User: The target is a universal stress protein from Gracilibacillus.

Target sequence: MRYQNILLAVDGSDHALRATAHAIKFVKNVREYNLDVVIVIKTHLNENNSFNMATTVEEKLKLTKRKLKKAGVHFRTV

Starting minibinder: MRLEYRLPDGTTVTLDPAKVVFVELAASSPKGPVTVILYEEDERGEARPVREVRFDSREEALRFVEAIARAQ

Predicted starting complex, target first:
Amino acid sequence: MRYQNILLAVDGSDHALRATAHAIKFVKNVREYNLDVVIVIKTHLNENNSFNMATTVEEKLKLTKRKLKKAGVHFRTV
Amino acid sequence: MRLEYRLPDGTTVTLDPAKVVFVELAASSPKGPVTVILYEEDERGEARPVREVRFDSREEALRFVEAIARAQ
């Protein structure tokens, strides 16, 4: 039996937060799902802002996980 | 504002990565072909499936999804 396998990419941007809200809404309207959260790091920014960008990505990932948990959405990080 | 992605078969997919909010991966087996279904935010703020792109493997499909995410 097929279920819906959803992939959500997180890079620490505000776009990823909007995308998280969409993913939550979508999975609550389907019977069975698997949600994978994929972390994407934009390496072309490393030379001048790597410390600050890494911290921001980690904070946004924690926020994404918190939003998913608060909504009662099962997920795994890959 | 435009991503042009060359598929393994040589054809090109063109899309606006900023509109893609998430994807669905459809496959009947872990080692078989994978279809990526792109969900884009429309002008009313709703996520809609707008395109299906088929790949021979999950690895190829994931490279496509990563390219979209990096372009956002």

All structures and effects on binding here are computed, not measured.

The first candidate is V21Y+V23L. Binder V21 rests against target A19 and H22, while V23 touches target L7 and pairs with its backbone. How do these changes alter the predicted interaction?

Model: It is greatly diminished, and the binder has no reliable placement. Larger side chains may crowd this strand against the target. The starting design remains the incumbent.

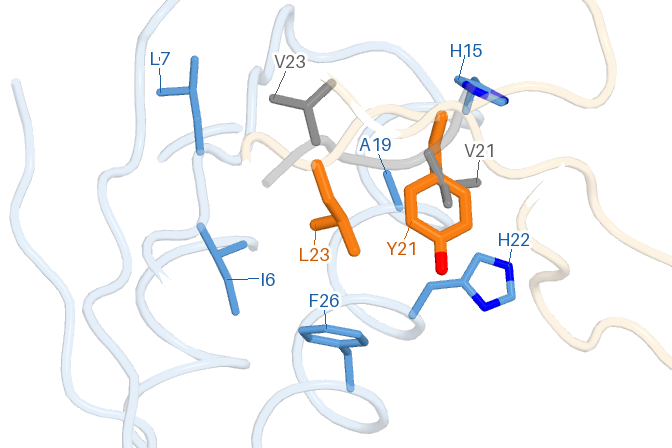
V21Y+V23L near target L7, A19 and H22, with old side chains gray, new ones orange and target residues blue. Dashes in these pictures mark polar contacts in a single prediction; the text counts only contacts that most of the models share.

User: Does V21L+K31R favour predicted binding? V21 meets target A19 and H22; K31 has no lasting contact.

Model: It favours it, and both changes are kept. L21 touches the same pair, and R31 makes no stable contact. Leucine may fill the space better without tyrosine's bulk, though it is not tested alone.

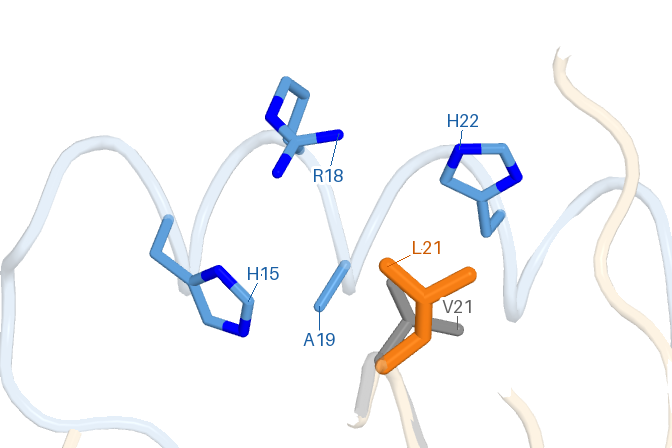
V21L beside target A19 and H22.

User: Is V23L+R70E expected to engage the target more strongly? V23 lies against target L7, and R70 hydrogen-bonds to the backbone of target I41.

Model: No, less strongly, so the incumbent stays. L23 keeps the backbone pairing but loses side-chain contact with L7, which binder L25 now touches. E70 only grazes target V40 and K42. Glutamate cannot donate arginine's hydrogen bond, which may contribute.

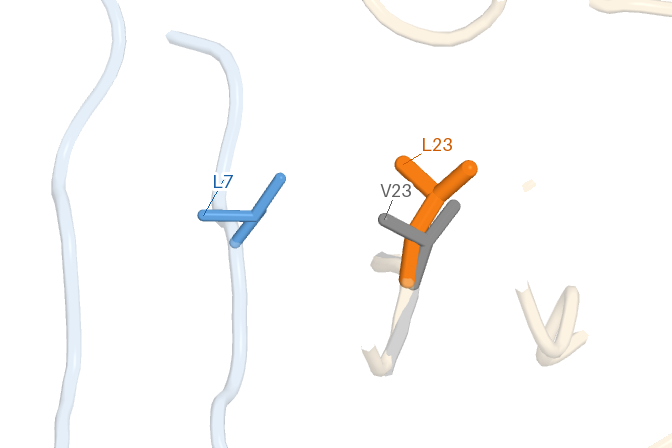
V23L beside target L7.

User: Is modelled binding gained or reduced with E24R+R70Q? E24 hydrogen-bonds to target Q4 and touches Q4 and I6; R70 bonds to target I41.

Model: Sharply reduced, so neither is kept. R24 still bonds to Q4 and touches target I6 and F26, while Q70 rests on target V40. The lost I41 bond or the charge reversal at 24 could be responsible.

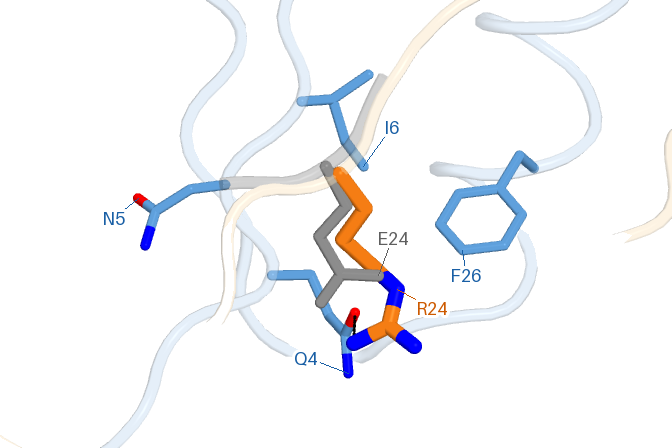
E24R among target Q4, I6 and F26.

User: Against the incumbent, is E24I+E46D a tighter or looser binder in the predictions? E24 contacts target Q4 and I6, and E46 forms a salt bridge with target K25.

Model: Far looser, with no dependable binding position, and it is dropped. Isoleucine may fit poorly here, or the shorter aspartate may struggle to reach K25.

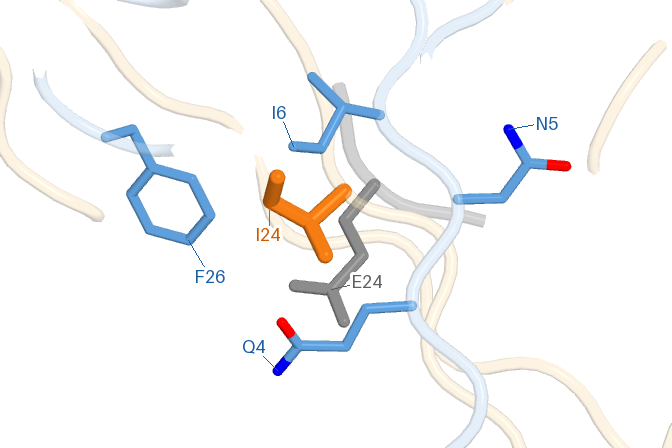
E24I near target Q4, I6 and F26.

User: What does F22R+L62I do to the computed interaction? F22 nestles among target I6, L8, H22, A23 and F26; L62 brushes target L7.

Model: It weakens it severely, leaving the complex uncertain and the incumbent in place. Putting a charge into that largely nonpolar pocket is the likelier cause.

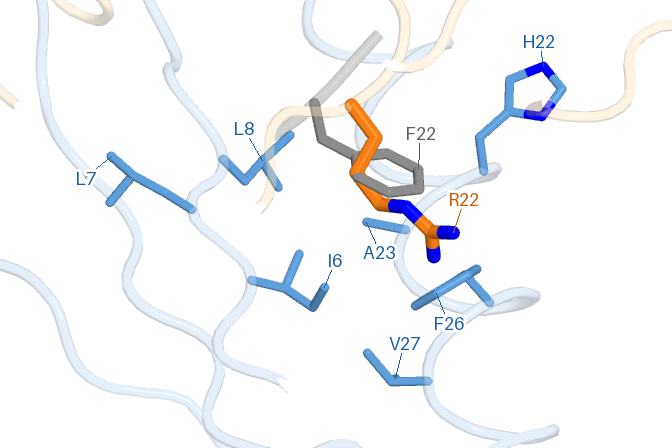
F22R overlaid on the earlier design's pose, near target I6, L8, A23 and F26.

User: Do the predictions favour F22D+S28N+E41Q+A47L? F22 fills that pocket, and S28 has no regular partner. E41 salt-bridges to target R18 and both touches and hydrogen-bonds to target H22, which A47 skims.

Model: They strongly disfavour it, and it is discarded. No clear binding mode emerges. Burying aspartate and neutralising the partner of R18 are both plausible costs.

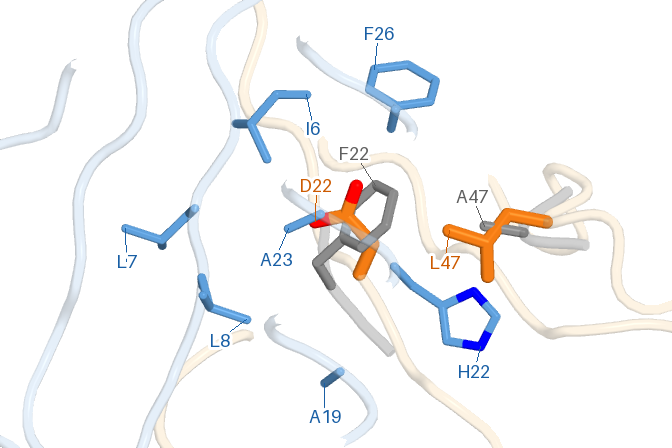
F22D+A47L overlaid on the earlier design's pose, near target H22, A23 and F26.

User: Should V23S+E46N bind more strongly in the model? V23 contacts target L7 through backbone and side chain, and E46 pairs with target K25.

Model: Yes, more strongly, and it becomes the incumbent. S23 preserves the backbone pairing, N46 hydrogen-bonds to K25, and binder L62 now sits against L7. A small residue at 23 may let the binder's helix settle closer, though N46 could share the credit.

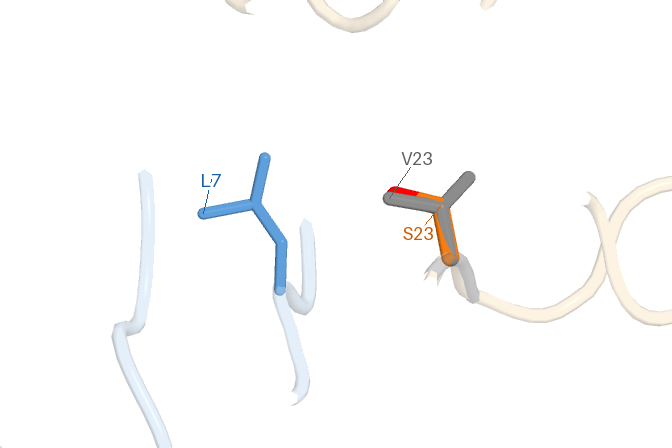
V23S beside target L7.

User: Does Y39E+L62M gain or lose predicted binding? Y39 leans on target F26, and L62 on target L7.

Model: It loses a great deal and is set aside. Its position on the target is unresolved. Glutamate is probably a poor neighbour for the F26 ring, and methionine may also disturb the fit.

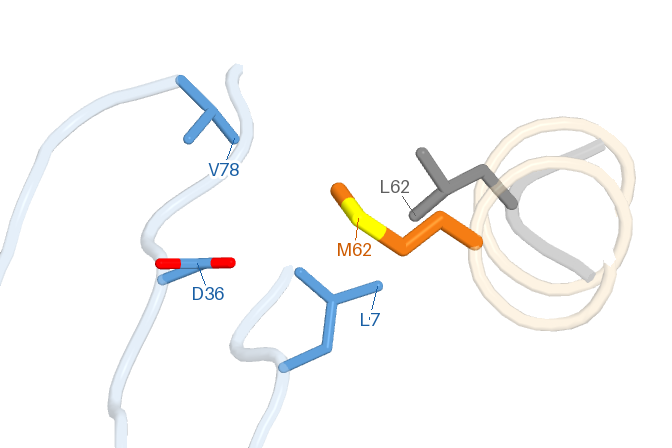
L62M near target L7, D36 and V78.

User: Is E24M+R70E modelled as tighter or looser than the incumbent? E24 contacts target Q4 and I6; R70 touches target V40 and bonds to I41.

Model: Much looser, so the incumbent holds. M24 touches target Q4 and F26, and E70 scarcely reaches target K42. The hydrogen bonds to Q4, I41 and K25 all disappear, which may together explain the drop.

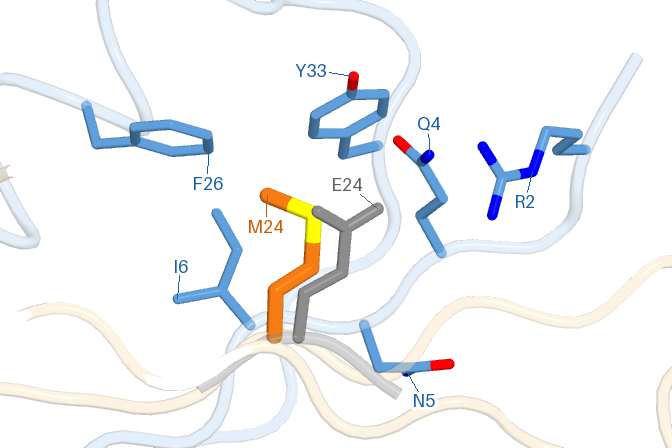
E24M near target Q4, I6 and F26.

User: How does E24P+A26K+S28P+R58Y affect the predicted interaction? E24 contacts target Q4 and I6, while A26 and S28 have no steady partners. R58 salt-bridges to target D36 but lies near the like-charged target R76.

Model: It enhances it, and all four changes carry forward. P24 meets target F26, K26 brushes target Y3, and P28 stays clear. Y58 touches target L7 and hydrogen-bonds to D36. Binder L25 gains contact with target N5, while binder F22 loses I6 and L8.

Tyrosine may help by keeping a bond to D36 without repelling R76, and the prolines may stiffen the binder. No change is isolated, but the bond to Q4 appears dispensable.

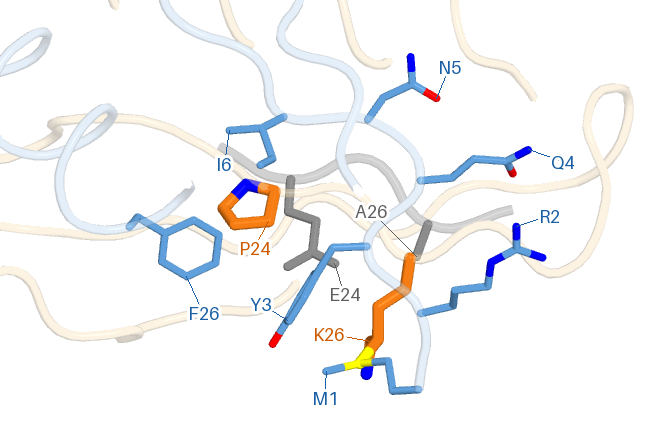
E24P+A26K near target Y3, Q4 and F26.

User: Is A27V+E41S predicted to help or hinder binding? A27 grazes target R2, and E41 forms a salt bridge with target R18.

Model: It hinders it greatly and is not kept. V27 gains contact with target N5, but S41 has no consistent partner. Losing the salt bridge is the likeliest explanation.

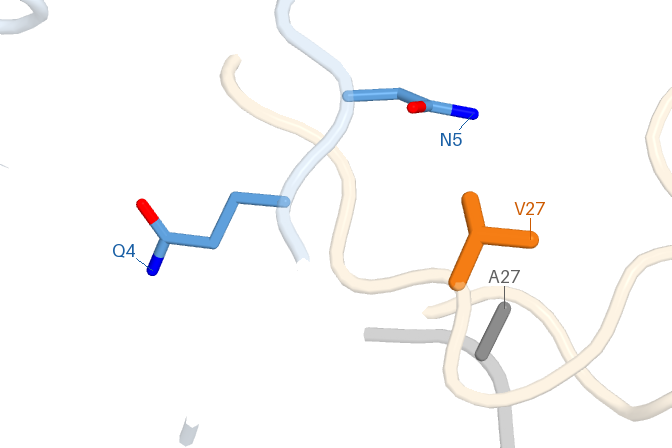
A27V beside target Q4 and N5.

User: Will A27L+A69M strengthen the modelled hold? A27 just reaches target R2, and A69 sits against target V40.

Model: No, it is far weaker, with no trustworthy arrangement, so the incumbent stands. Methionine may be too large for the space by V40, though L27 could also interfere.

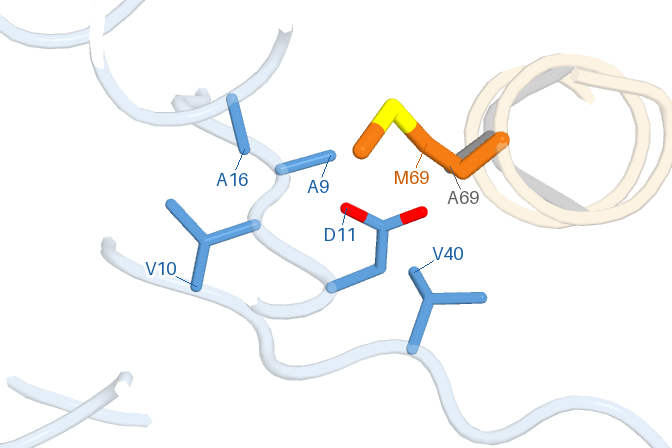
A69M near target A9, D11 and V40.

User: Is computed binding gained or reduced with K19Y+K26M+I37V+L62V? K19 and K26 lightly touch target H15 and Y3 respectively, I37 has no stable contact, and L62 covers target V38 and V78.

Model: Greatly reduced, and it is dropped. The model cannot place it with confidence. Valine may be too short to cover that nonpolar patch, but three other changes cloud the cause.

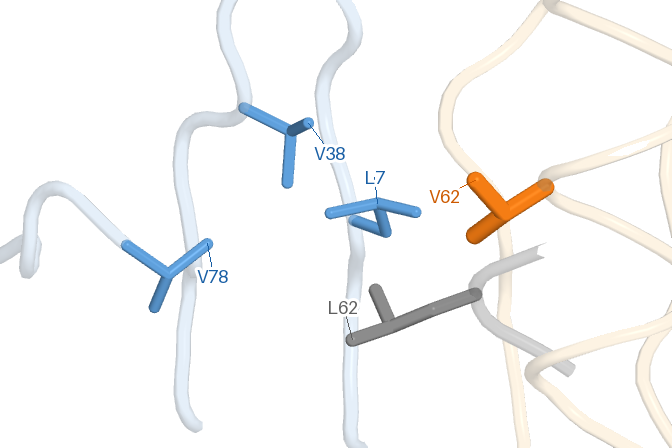
L62V near target L7, V38 and V78.

User: Is Y39H+E41D+R70M+Q72K expected to be tighter or looser than the incumbent? Y39 touches target F26, E41 pairs with target R18, R70 holds target V40 and I41, and Q72 skims target H15 and K42.

Model: Far looser, with an uncertain docking position, so none is kept. Methionine cannot make arginine's bond to I41, aspartate may fall short of R18, and K72 may repel K42.

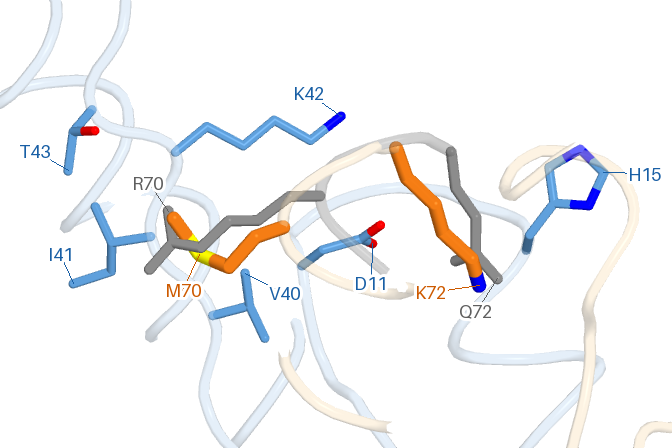
R70M+Q72K near target H15, V40, I41 and K42.

User: What is the predicted effect of L21N+F22M? L21 rests on target A19 and H22, and F22 on target H22, A23 and F26.

Model: The interaction is greatly diminished, with no well-defined complex, and the incumbent remains. A polar residue at 21 and the loss of the ring at 22 probably weaken the fit against the target's helix.

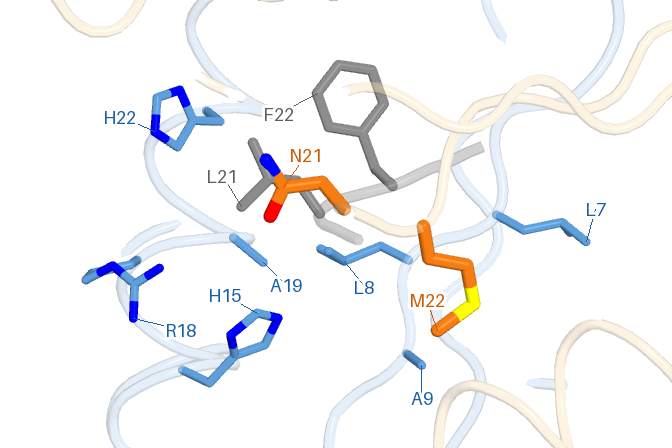
L21N+F22M overlaid on the earlier design's pose, near target L8, A19 and H22.

User: Which design is best overall, and what does this target want?

Model: The best carries V21L+V23S+E24P+A26K+S28P+K31R+E46N+R58Y. It has a confidently modelled interface and is predicted to bind far better than the start.

Final sequence: MRLEYRLPDGTTVTLDPAKVLFSPLKAPSPRGPVTVILYEEDERGNARPVREVRFDSYEEALRFVEAIARAQ

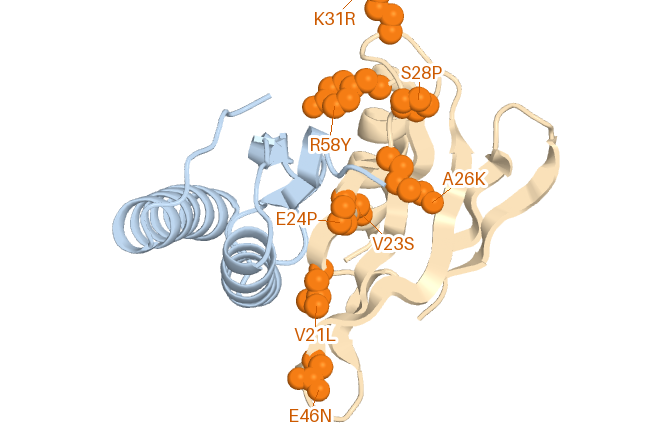
The final complex, with the target pale blue, the binder pale orange and side chains that differ from the start as orange spheres.

The predictions favour a binder strand that pairs through positions 23 and 25 with the backbone of target L7 and N5, with small serine at 23. Against the target's helix, they favour leucine at 21 for A19 and H22, phenylalanine at 22 for H22, A23 and F26, and proline at 24 and tyrosine at 39 for F26. Glutamate at 41 supplies the salt bridge to target R18.

On the binder's helix, they favour tyrosine at 58 for target L7 and D36, leucine at 62 for V38 and V78, small alanine at 69 for V40, and arginine at 70 for the I41 backbone.

They disfavour candidates with charge at 22 or 39, added bulk at 23 or 69, or replacements for E41, L62 or R70. Because changes always come in groups, each single-position preference remains an inference.